Binder design against a Burkholderiales GntR-family regulator

The target is a GntR-family DNA-binding transcriptional regulator from Burkholderiales.

Target sequence: MTLHSLNLYSANMEFRIQTAPIGDSSLYIDQVYDRLSTAIALGELKPGERVRQSALAQRFNVSRQPISHALQLLKHEGLIQDAPTQGVEITRIDPLYMLQLYQAREALEVTATRLASERIARGETTADEIAVVTAALRAGREASEADAPLAVLVRADFGFHKALYRLSGNPVIEQMMSARWPHLMRSMLTVLDDPAVPPRAWDEHDAMAETIFAGRVDEAVGIASKHMRRAGEDMFARLTRLQAKTA

Starting minibinder: DDDEDSLMSDEHREDSLAALYAYKRNGFKDVDEDFAYVILWLVEKSPSPNRDEILELVKQALQ

This is the structural model for those sequences.
């Protein structure tokens, strides 16, 4: 629950922090927050794992103050909590919380889908916006078919959904979801153990995109609602089953 | 012919370039890093005629 746990398992996670001081402490806080949030989201810092503020400060080559502030943000978002001893620990995944998060996400996804479909039906989207969504959709399908590492598959899934949120033209939707992506990503990584599942998920993403691009607002909304509801129920069942096996 | 061994189809390579140039036209503002990382992984595993161009654009997007 040390520097070793933080980064030594992957060369891709090794990074070099510039040694020169940054003149704005809020920028340091944001960088530490982003780095830790990503490590939690991608499973490099696992549920229940302990880390110490001093180890993080040494690892990032910064004082403890930006570390402490970044940890307060992560605590507020439910990604870490105080350990019984010195330091913090990564929170465990709560299956009920995840089900409830998917229920809330359903409302946001449905709204993003409706707005995106309406924008297309009114001719208000650009070719560039469409190209971004189309590329995200195909990247995810091809990564799935290539049996990409789980972290790549999880990134592809959320890359598609974020592209959809941006196509809606309402930036508040993604803003409201921003602190929740690590909860969603790490949970998906934890339960994604069957290589046959991702191709089926991309069939559903294809259906969503097809109806959105056709401007079929009511149909697109129905597909999005069903997709999120089934994803949340499947996530809940899988997390519950997995925790029963390890209890 | 690299397409049969490629992780990216010809159509996907064209879509990826279109998306990356869309980001480039906007100065790589607000790039989705998850998308960019997926494209990076795919292009590094794929021998293709557009590989170097896509790789350069992705690296600019991720900086």
């Amino acid at each position: 629950m040390t520097l070793h746990s933080l980064n030594l398992y992957s060369a891709n996670m090794e990074f070099r922090i510039q040694t020169a001081p940054i003149g704005d402490s809020s920028l340091y806080i944001d960088q530490v927050y982003d780095r830790l949030s990503t490590a939690i989201a991608l499973g490099e810092l696992k549920p229940g794992e302990r880390v110490r503020q001093s180890a993080l400060a040494q690892r990032f080559n910064v004082s403890r103050q930006p570390i402490s502030h970044a940890l307060q943000l992560l605590k507020h978002e439910g990604l870490i909590q105080d350990a019984p001893t010195q330091g913090v620990e990564i929170t465990r995944i709560d299956p009920l919380y995840m089900l409830q998060l998917y229920q809330a996400r359903e409302a946001l996804e449905v709204t993003a889908t409706r707005l995106a479909s309406e924008r297309i039906a009114r001719g208000e989207t650009t070719a560039d916006e469409i190209a971004v969504v189309t590329a995200a959709l195909r990247a995810g399908r091809e990564a799935s078919e290539a049996d990409a590492p789980l972290a790549v598959l999880v990134r592809a899934d959320f890359g598609f959904h974020k592209a959809l949120y941006r196509l809606s033209g309402n930036p508040v939707i993604e803003q409201m979801m921003s602190a929740r992506w690590p909860h969603l990503m790490r949970s998906m990584l934890t339960v994604l153990d069957d290589p046959a599942v991702p191709p089926r998920a991309w069939d559903e993403h294809d259906a969503m995109a097809e109806t959105i691009f056709a401007g079929r607002v009511d149909e697109a909304v129905g597909i999005a609602s069903k997709h999120m509801r089934r994803a949340g129920e499947d996530m809940f069942a899988r997390l519950t089953r997995l925790q029963a096996k390890t209890a | 012919d690299d397409d049969e061994d490629s992780l990216m189809s010809d159509e996907h390579r064209e879509d990826s370039l279109a998306a990356l140039y869309a980001y480039k036209r906007n100065g790589f503002k607000d790039v989705d890093e998850d998308f960019a990382y997926v494209i990076l992984w795919l292009v590094e595993k794929s021998p293709s005629p557009n590989r170097d161009e896509i790789l350069e654009l992705v690296k600019q997007a991720l900086q």

All structures and outcomes described here are predictions from a structural model, plausible but not checked by experiment.

Step 1. F35→N/L42→Y changes two hydrophobic residues in the binder's second helix. F35 covers target A135 and A136, while L42 rests against target A139, E142 and A143. The result is a large predicted loss, and the starting design stays. The variant cannot be placed reliably on the target, so there are no new contacts to read. Asparagine may cover the alanines poorly, or the tyrosine hydroxyl may be hard to accommodate.

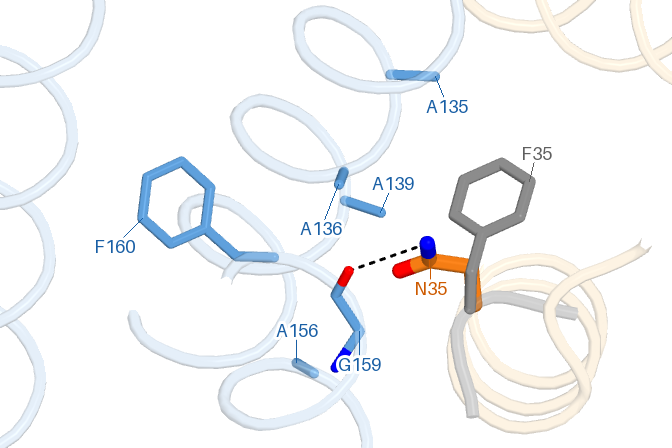
F35→N near target A135, A136 and A139, with the old side chain gray, the new one orange and target residues blue. Here and below, any dashes link polar atoms that lie close in one sampled model; a bond that most other predictions lack is treated as absent in the text.

Step 2. A18→R/D32→E alters a first-helix residue that grazes target A131 and a loop residue that forms a salt bridge with target K162. Predicted affinity is about the same, and neither change is kept. R18 lies against target A131, and E32 keeps the bridge while reaching target R166. The added contacts, made by flexible side chains, seem to be worth little.

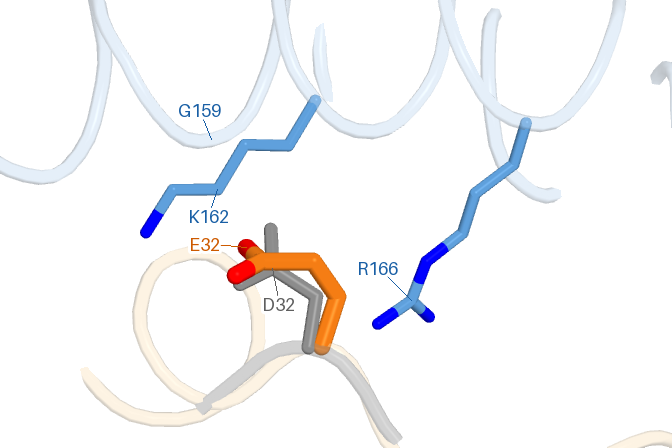
D32→E with target G159, K162 and R166.

Step 3. A22→K/V31→Q replaces a first-helix alanine that touches target D128 and a loop valine that only brushes target R166. The pair is predicted to destabilize the complex greatly and is dropped. No dependable binding arrangement emerges, so contacts cannot explain the loss or assign it to either change.

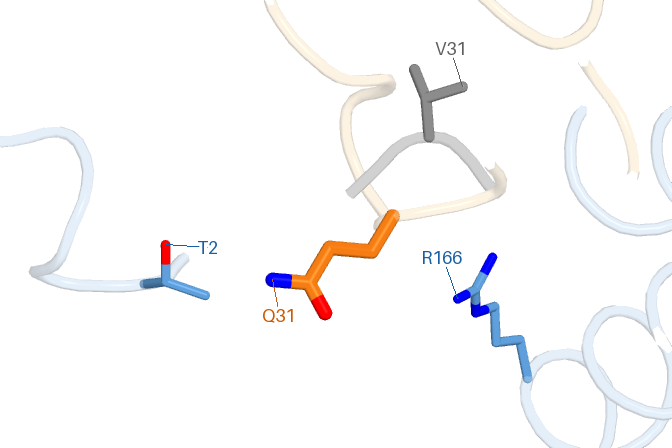
V31→Q with target T2 and R166.

Step 4. H12→L/E33→V makes a change in each of the first two helices. H12 lies against target R138, A139 and E142, hydrogen-bonding to E142 and the A139 backbone, while E33 hardly reaches target R155. Predicted affinity increases, and this becomes the best design so far. L12 occupies the same patch without the hydrogen bonds, and V33 remains peripheral. Leucine may suit the alanine and the hydrocarbon stems of its charged neighbours, with no polar atoms to strip of water. V33 could also contribute.

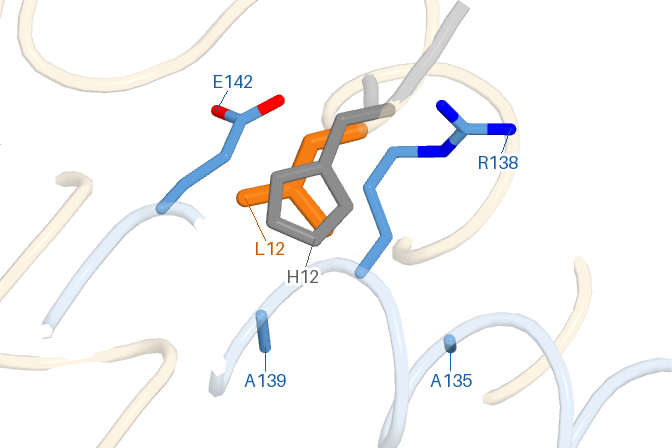
H12→L among target A135, R138, A139 and E142.

Step 5. A19→L/L42→Q changes the first-helix contact with target V132 and a second-helix contact with target A139. A large predicted loss rules the pair out. L19 makes only glancing contact with target V132, and binder Y23 loses its contact there. Q42 hydrogen-bonds to the backbone of target A139. Leucine may be too bulky at position 19, or that hydrogen bond may be a poor exchange for nonpolar contact.

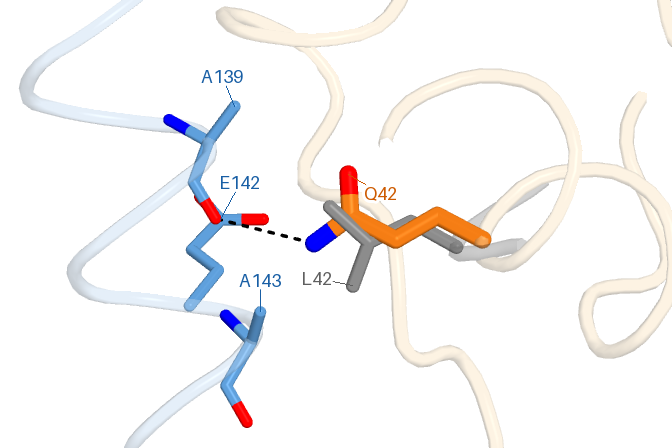
L42→Q beside target A139, E142 and A143.

Step 6. L12→F/Y37→R enlarges the residue over target R138, A139 and E142 and replaces a second-helix tyrosine lying along target R155. Predicted affinity holds level, so the step 4 design stays. F12 covers the same patch as leucine, suggesting room for a ring. R37 still touches target R155 but brings like charges together, at no evident net cost.

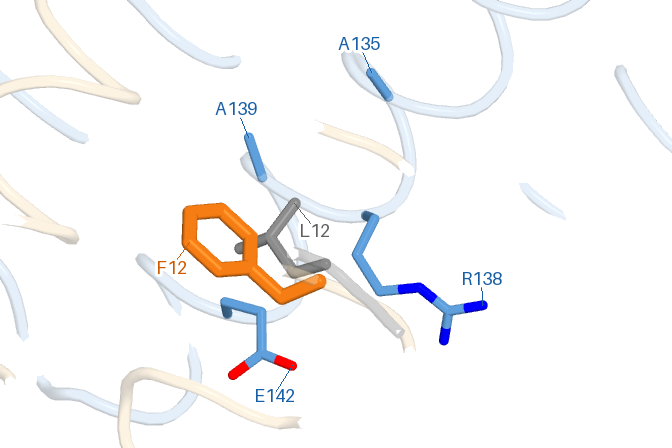
L12→F with target R138, A139 and E142.

Step 7. V31→L/D34→N changes the loop valine near target R166 and a second-helix aspartate that forms salt bridges with target R155 and K162. There is no clear predicted gain or loss, and the pair is not kept. L31 has no lasting target contact, while N34 stays against target R155 and hydrogen-bonds to it. That bond may compensate for the bridges, which are often worth little when exposed to water.

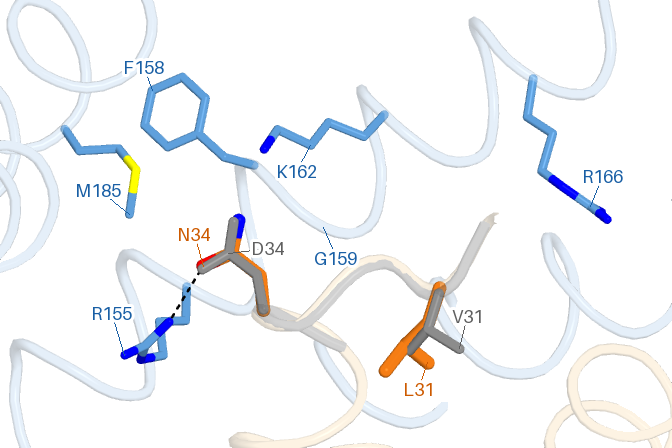
V31→L/D34→N near target R155, K162 and R166.

Step 8. M8→E/V33→T changes a loop residue that skims target E142 and a second-helix residue that skims target R155. The complex is predicted to be about as stable as before, and both changes are set aside. E8 finds no steady partner, T33 stays marginal, and binder S9 loses its backbone hydrogen bond to target E142. Both changed positions are probably too peripheral to matter much.

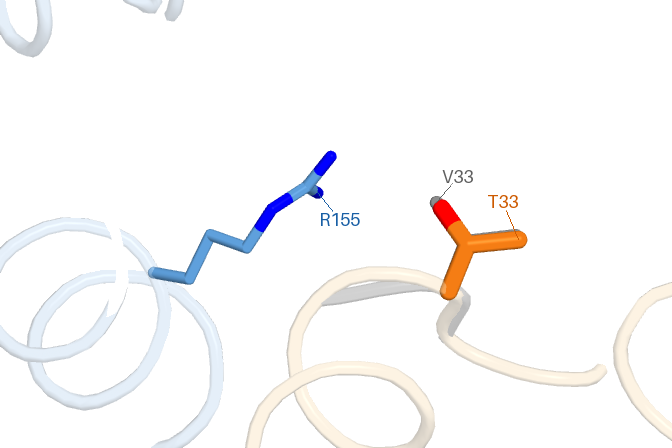
V33→T beside target R155.

Step 9. A22→I/Y23→N replaces first-helix neighbours that touch target D128 and V132, respectively. Predicted affinity decreases sharply, and the pair is discarded. I22 reaches both target residues, but N23 makes no sustained contact. Losing the tyrosine ring may cost cover over the valine or support within the binder, though the bulkier, branched residue at position 22 could also be responsible.

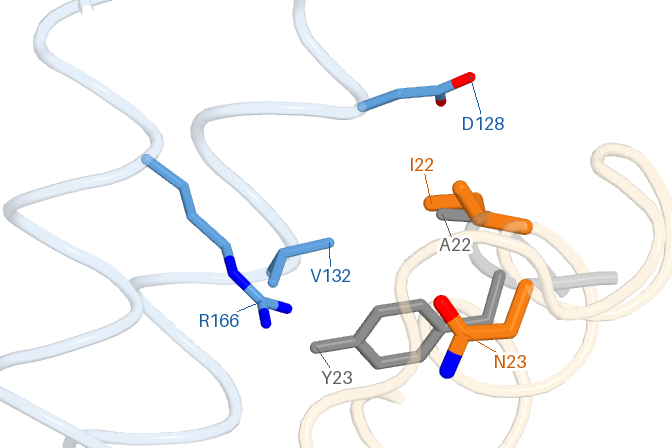
A22→I/Y23→N with target D128, V132 and R166.

Step 10. R25→M/Y37→N replaces a first-helix arginine paired with target D128 and the tyrosine along target R155. This gives a predicted loss and is not carried forward. M25 has no stable target contact, N37 still touches target R155, and binder Y23 leaves target V132. The missing salt bridge is a plausible cause, but the smaller side chain at position 37 may share in it.

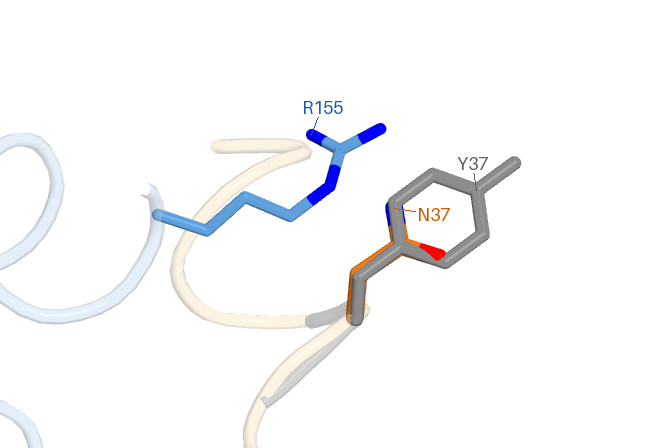
Y37→N beside target R155.

Step 11. A19→V/A22→G changes the first-helix alanines facing target V132 and D128. Predicted affinity is essentially unchanged, so both alanines stay. V19 keeps the contact with target V132, which binder Y23 loses, and G22 no longer holds against the target. Binder L12 and F35 pick up target A135 and A139, respectively, perhaps offsetting these losses. Small residues appear acceptable at both positions.

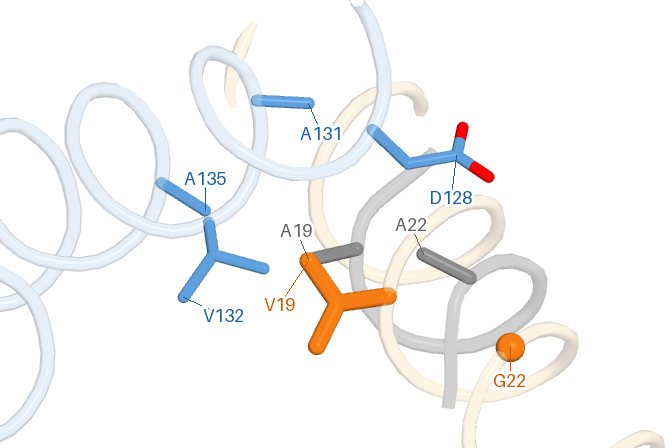
A19→V/A22→G near target D128, A131 and V132.

Step 12. D30→R/I39→F changes a loop residue whose backbone hydrogen-bonds to target R166 and a second-helix residue that just grazes target A139. The changes are predicted to destabilize the complex strongly and are dropped. R30 now forms a salt bridge with the target's own D34, outside the original site, and F39 has no persistent target contact. This suggests a shifted binding arrangement, caused by the charge reversal or by a ring crowding the binder's interior.

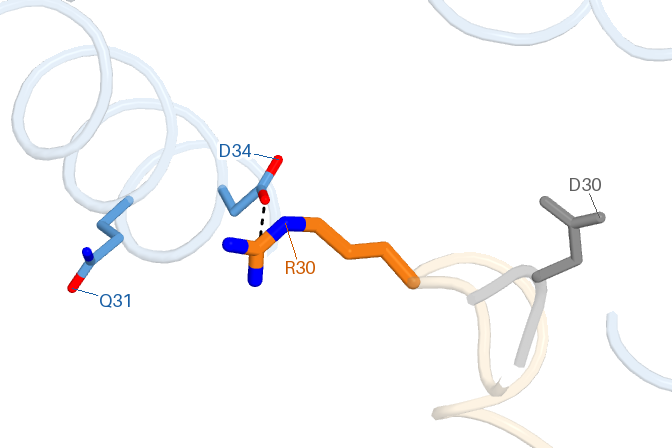
D30→R near target Q31 and D34, with the old binder laid onto the new pose.

Step 13. A22→K/W41→F replaces the alanine beside target D128 and a second-helix tryptophan spanning target A146, A148, P149 and V152. Predicted affinity decreases, leaving the step 4 design in place. K22 touches target D128 and E129 without forming a salt bridge, and binder Y23 slips off target V132. F41 keeps the tryptophan's partners except target A146. The smaller ring may cover this patch less well, although every variant that enlarges position 22 has also fared worse.

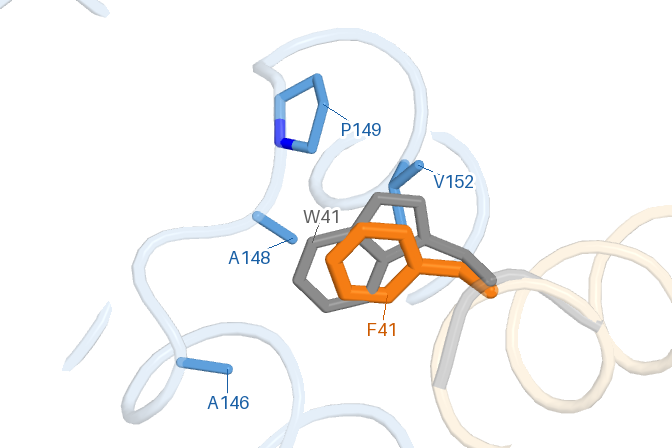
W41→F against target A146, A148, P149 and V152.

Step 14. E11→D/D34→E shortens a first-helix acid touching target R138 and lengthens the acid paired with target R155 and K162. The predicted effect is neutral, and neither is adopted. D11 forms a salt bridge with target R138, while E34 keeps its bridges and reaches target G159. The target's long basic side chains can probably adjust to either length of acid.

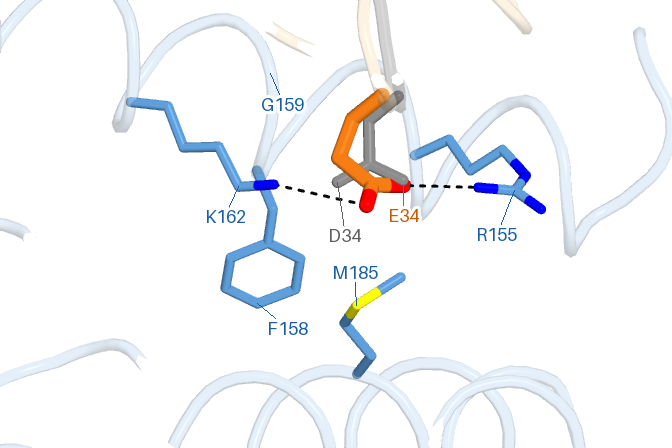
Binder D34→E with target R155, G159 and K162.

Step 15. D30→N/L42→F changes the loop residue bonded through its backbone to target R166 and the leucine that now contacts only target A139. The outcome is a predicted gain, making this the best design so far. N30 preserves the backbone bond, and F42 spreads across target A139, E142 and A143, although binder L7 loses target A146. The broader ring probably fills space left open by the target's small alanines, but this pair alone cannot separate the two changes.

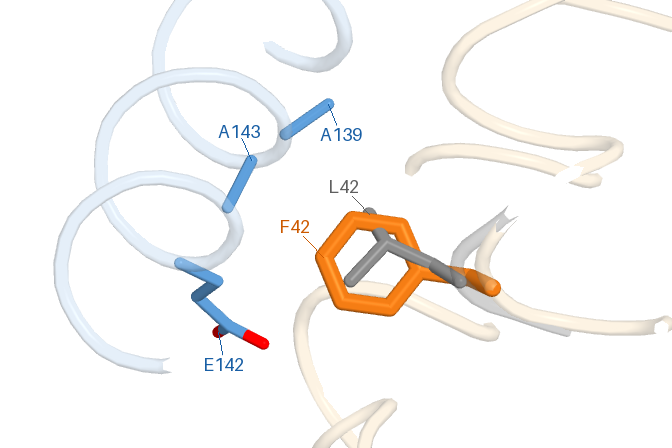
L42→F over target A139, E142 and A143.

Step 16. N30→D/Y37→F restores aspartate at the backbone contact with target R166 and removes the hydroxyl from the ring along target R155. Predicted affinity stays much the same, and the step 15 design is retained. Both contacts persist, so the hydroxyl seems dispensable. The apparently harmless reversal at position 30 also points to F42 as the likelier source of the previous gain.

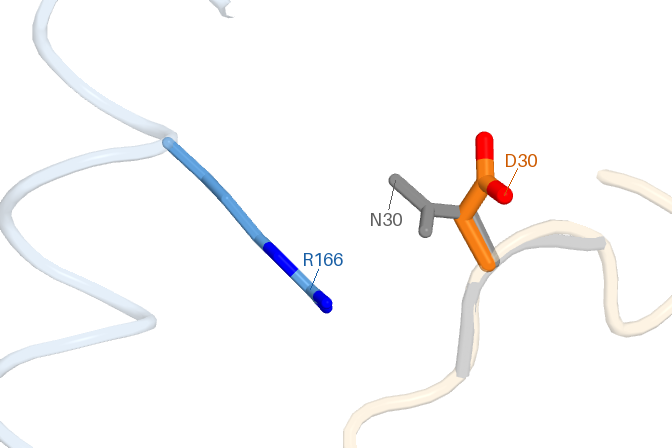
N30→D beside target R166.

Step 17. Y37→R/V38→F changes the tyrosine along target R155 and the second-helix valine nestled among target V152, R155 and A156. The predicted loss is large, and the pair is rejected. R37 sits near the like charge of target R155. F38 keeps target A156 but trades V152 and R155 for A139, while binder W41 loses target A146. Because R37 is tolerated in step 6, an oversized ring at position 38 is the more probable cause.

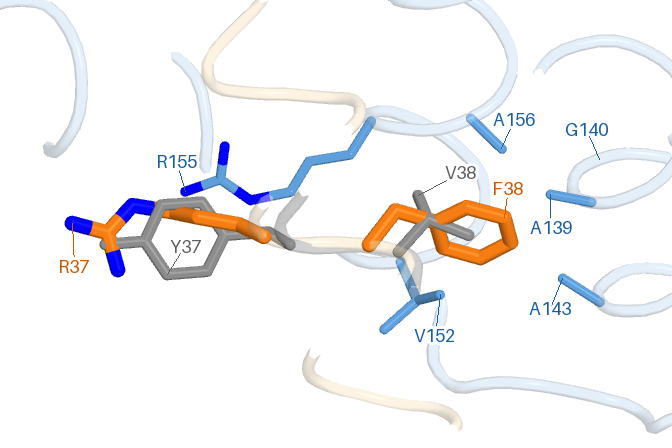
Y37→R/V38→F among target A139, V152, R155 and A156.

Step 18. D32→N/F35→H replaces the loop acid paired with target K162 and the ring over target A135 and A136. No appreciable change in affinity is predicted, and the pair is not kept. N32 exchanges the salt bridge for contact with target G159 and a hydrogen bond to its backbone. H35 covers the same alanines, suggesting that a flat ring may matter more here than strong hydrophobicity.

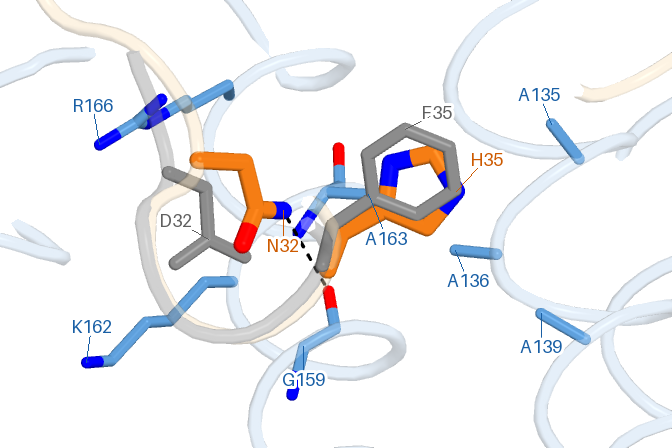
D32→N/F35→H near target A135, A136, G159 and K162.

The best design overall comes from step 15 and carries H12→L/D30→N/E33→V/L42→F, a large predicted gain over the start.

Final sequence: DDDEDSLMSDELREDSLAALYAYKRNGFKNVDVDFAYVILWFVEKSPSPNRDEILELVKQALQ

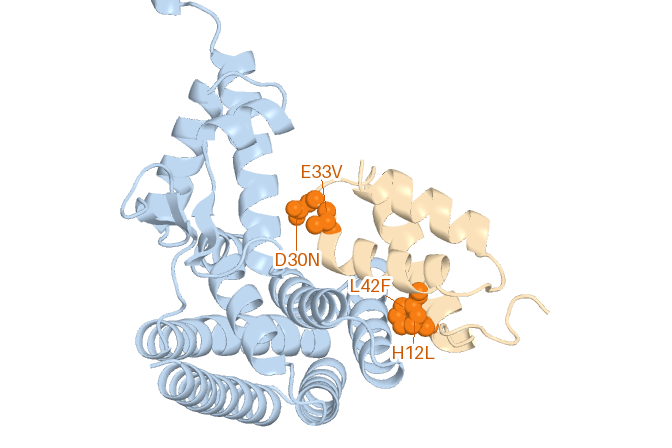
The final complex, with the target pale blue, the binder pale orange and side chains that differ from the start as orange spheres.

The predictions favor a binder that covers this target's alanine-rich helical surface with well-fitted nonpolar side chains. Since all changes come in pairs, preferences at single positions are inferences. Binder position 12 suits leucine or phenylalanine over target R138, A139 and E142, and position 42 favors phenylalanine over target A139, E142 and A143. Alongside them, the predictions favor a ring at 35, a compact valine at 38, and tryptophan at 41 reaching from target A146 to V152. Near target D128 and V132, they favor small residues at binder positions 19 and 22, with Y23 retained.

Around this core, binder R25 appears worth keeping opposite target D128. Binder positions 32 and 34 accept either acid or asparagine near target R155, G159 and K162, and position 30 holds its backbone bond to target R166 as aspartate or asparagine. Binder S9 and D15 make polar contacts with target E142 and R138, respectively, but are never varied.

The changes to avoid, each seen only within a pair giving a predicted loss, are leucine at 19, larger residues at 22, phenylalanine at 38 or 39, arginine at 30, glutamine at 31, asparagine at 23, 35 or 37, methionine at 25, a smaller ring at 41, and glutamine or tyrosine at 42.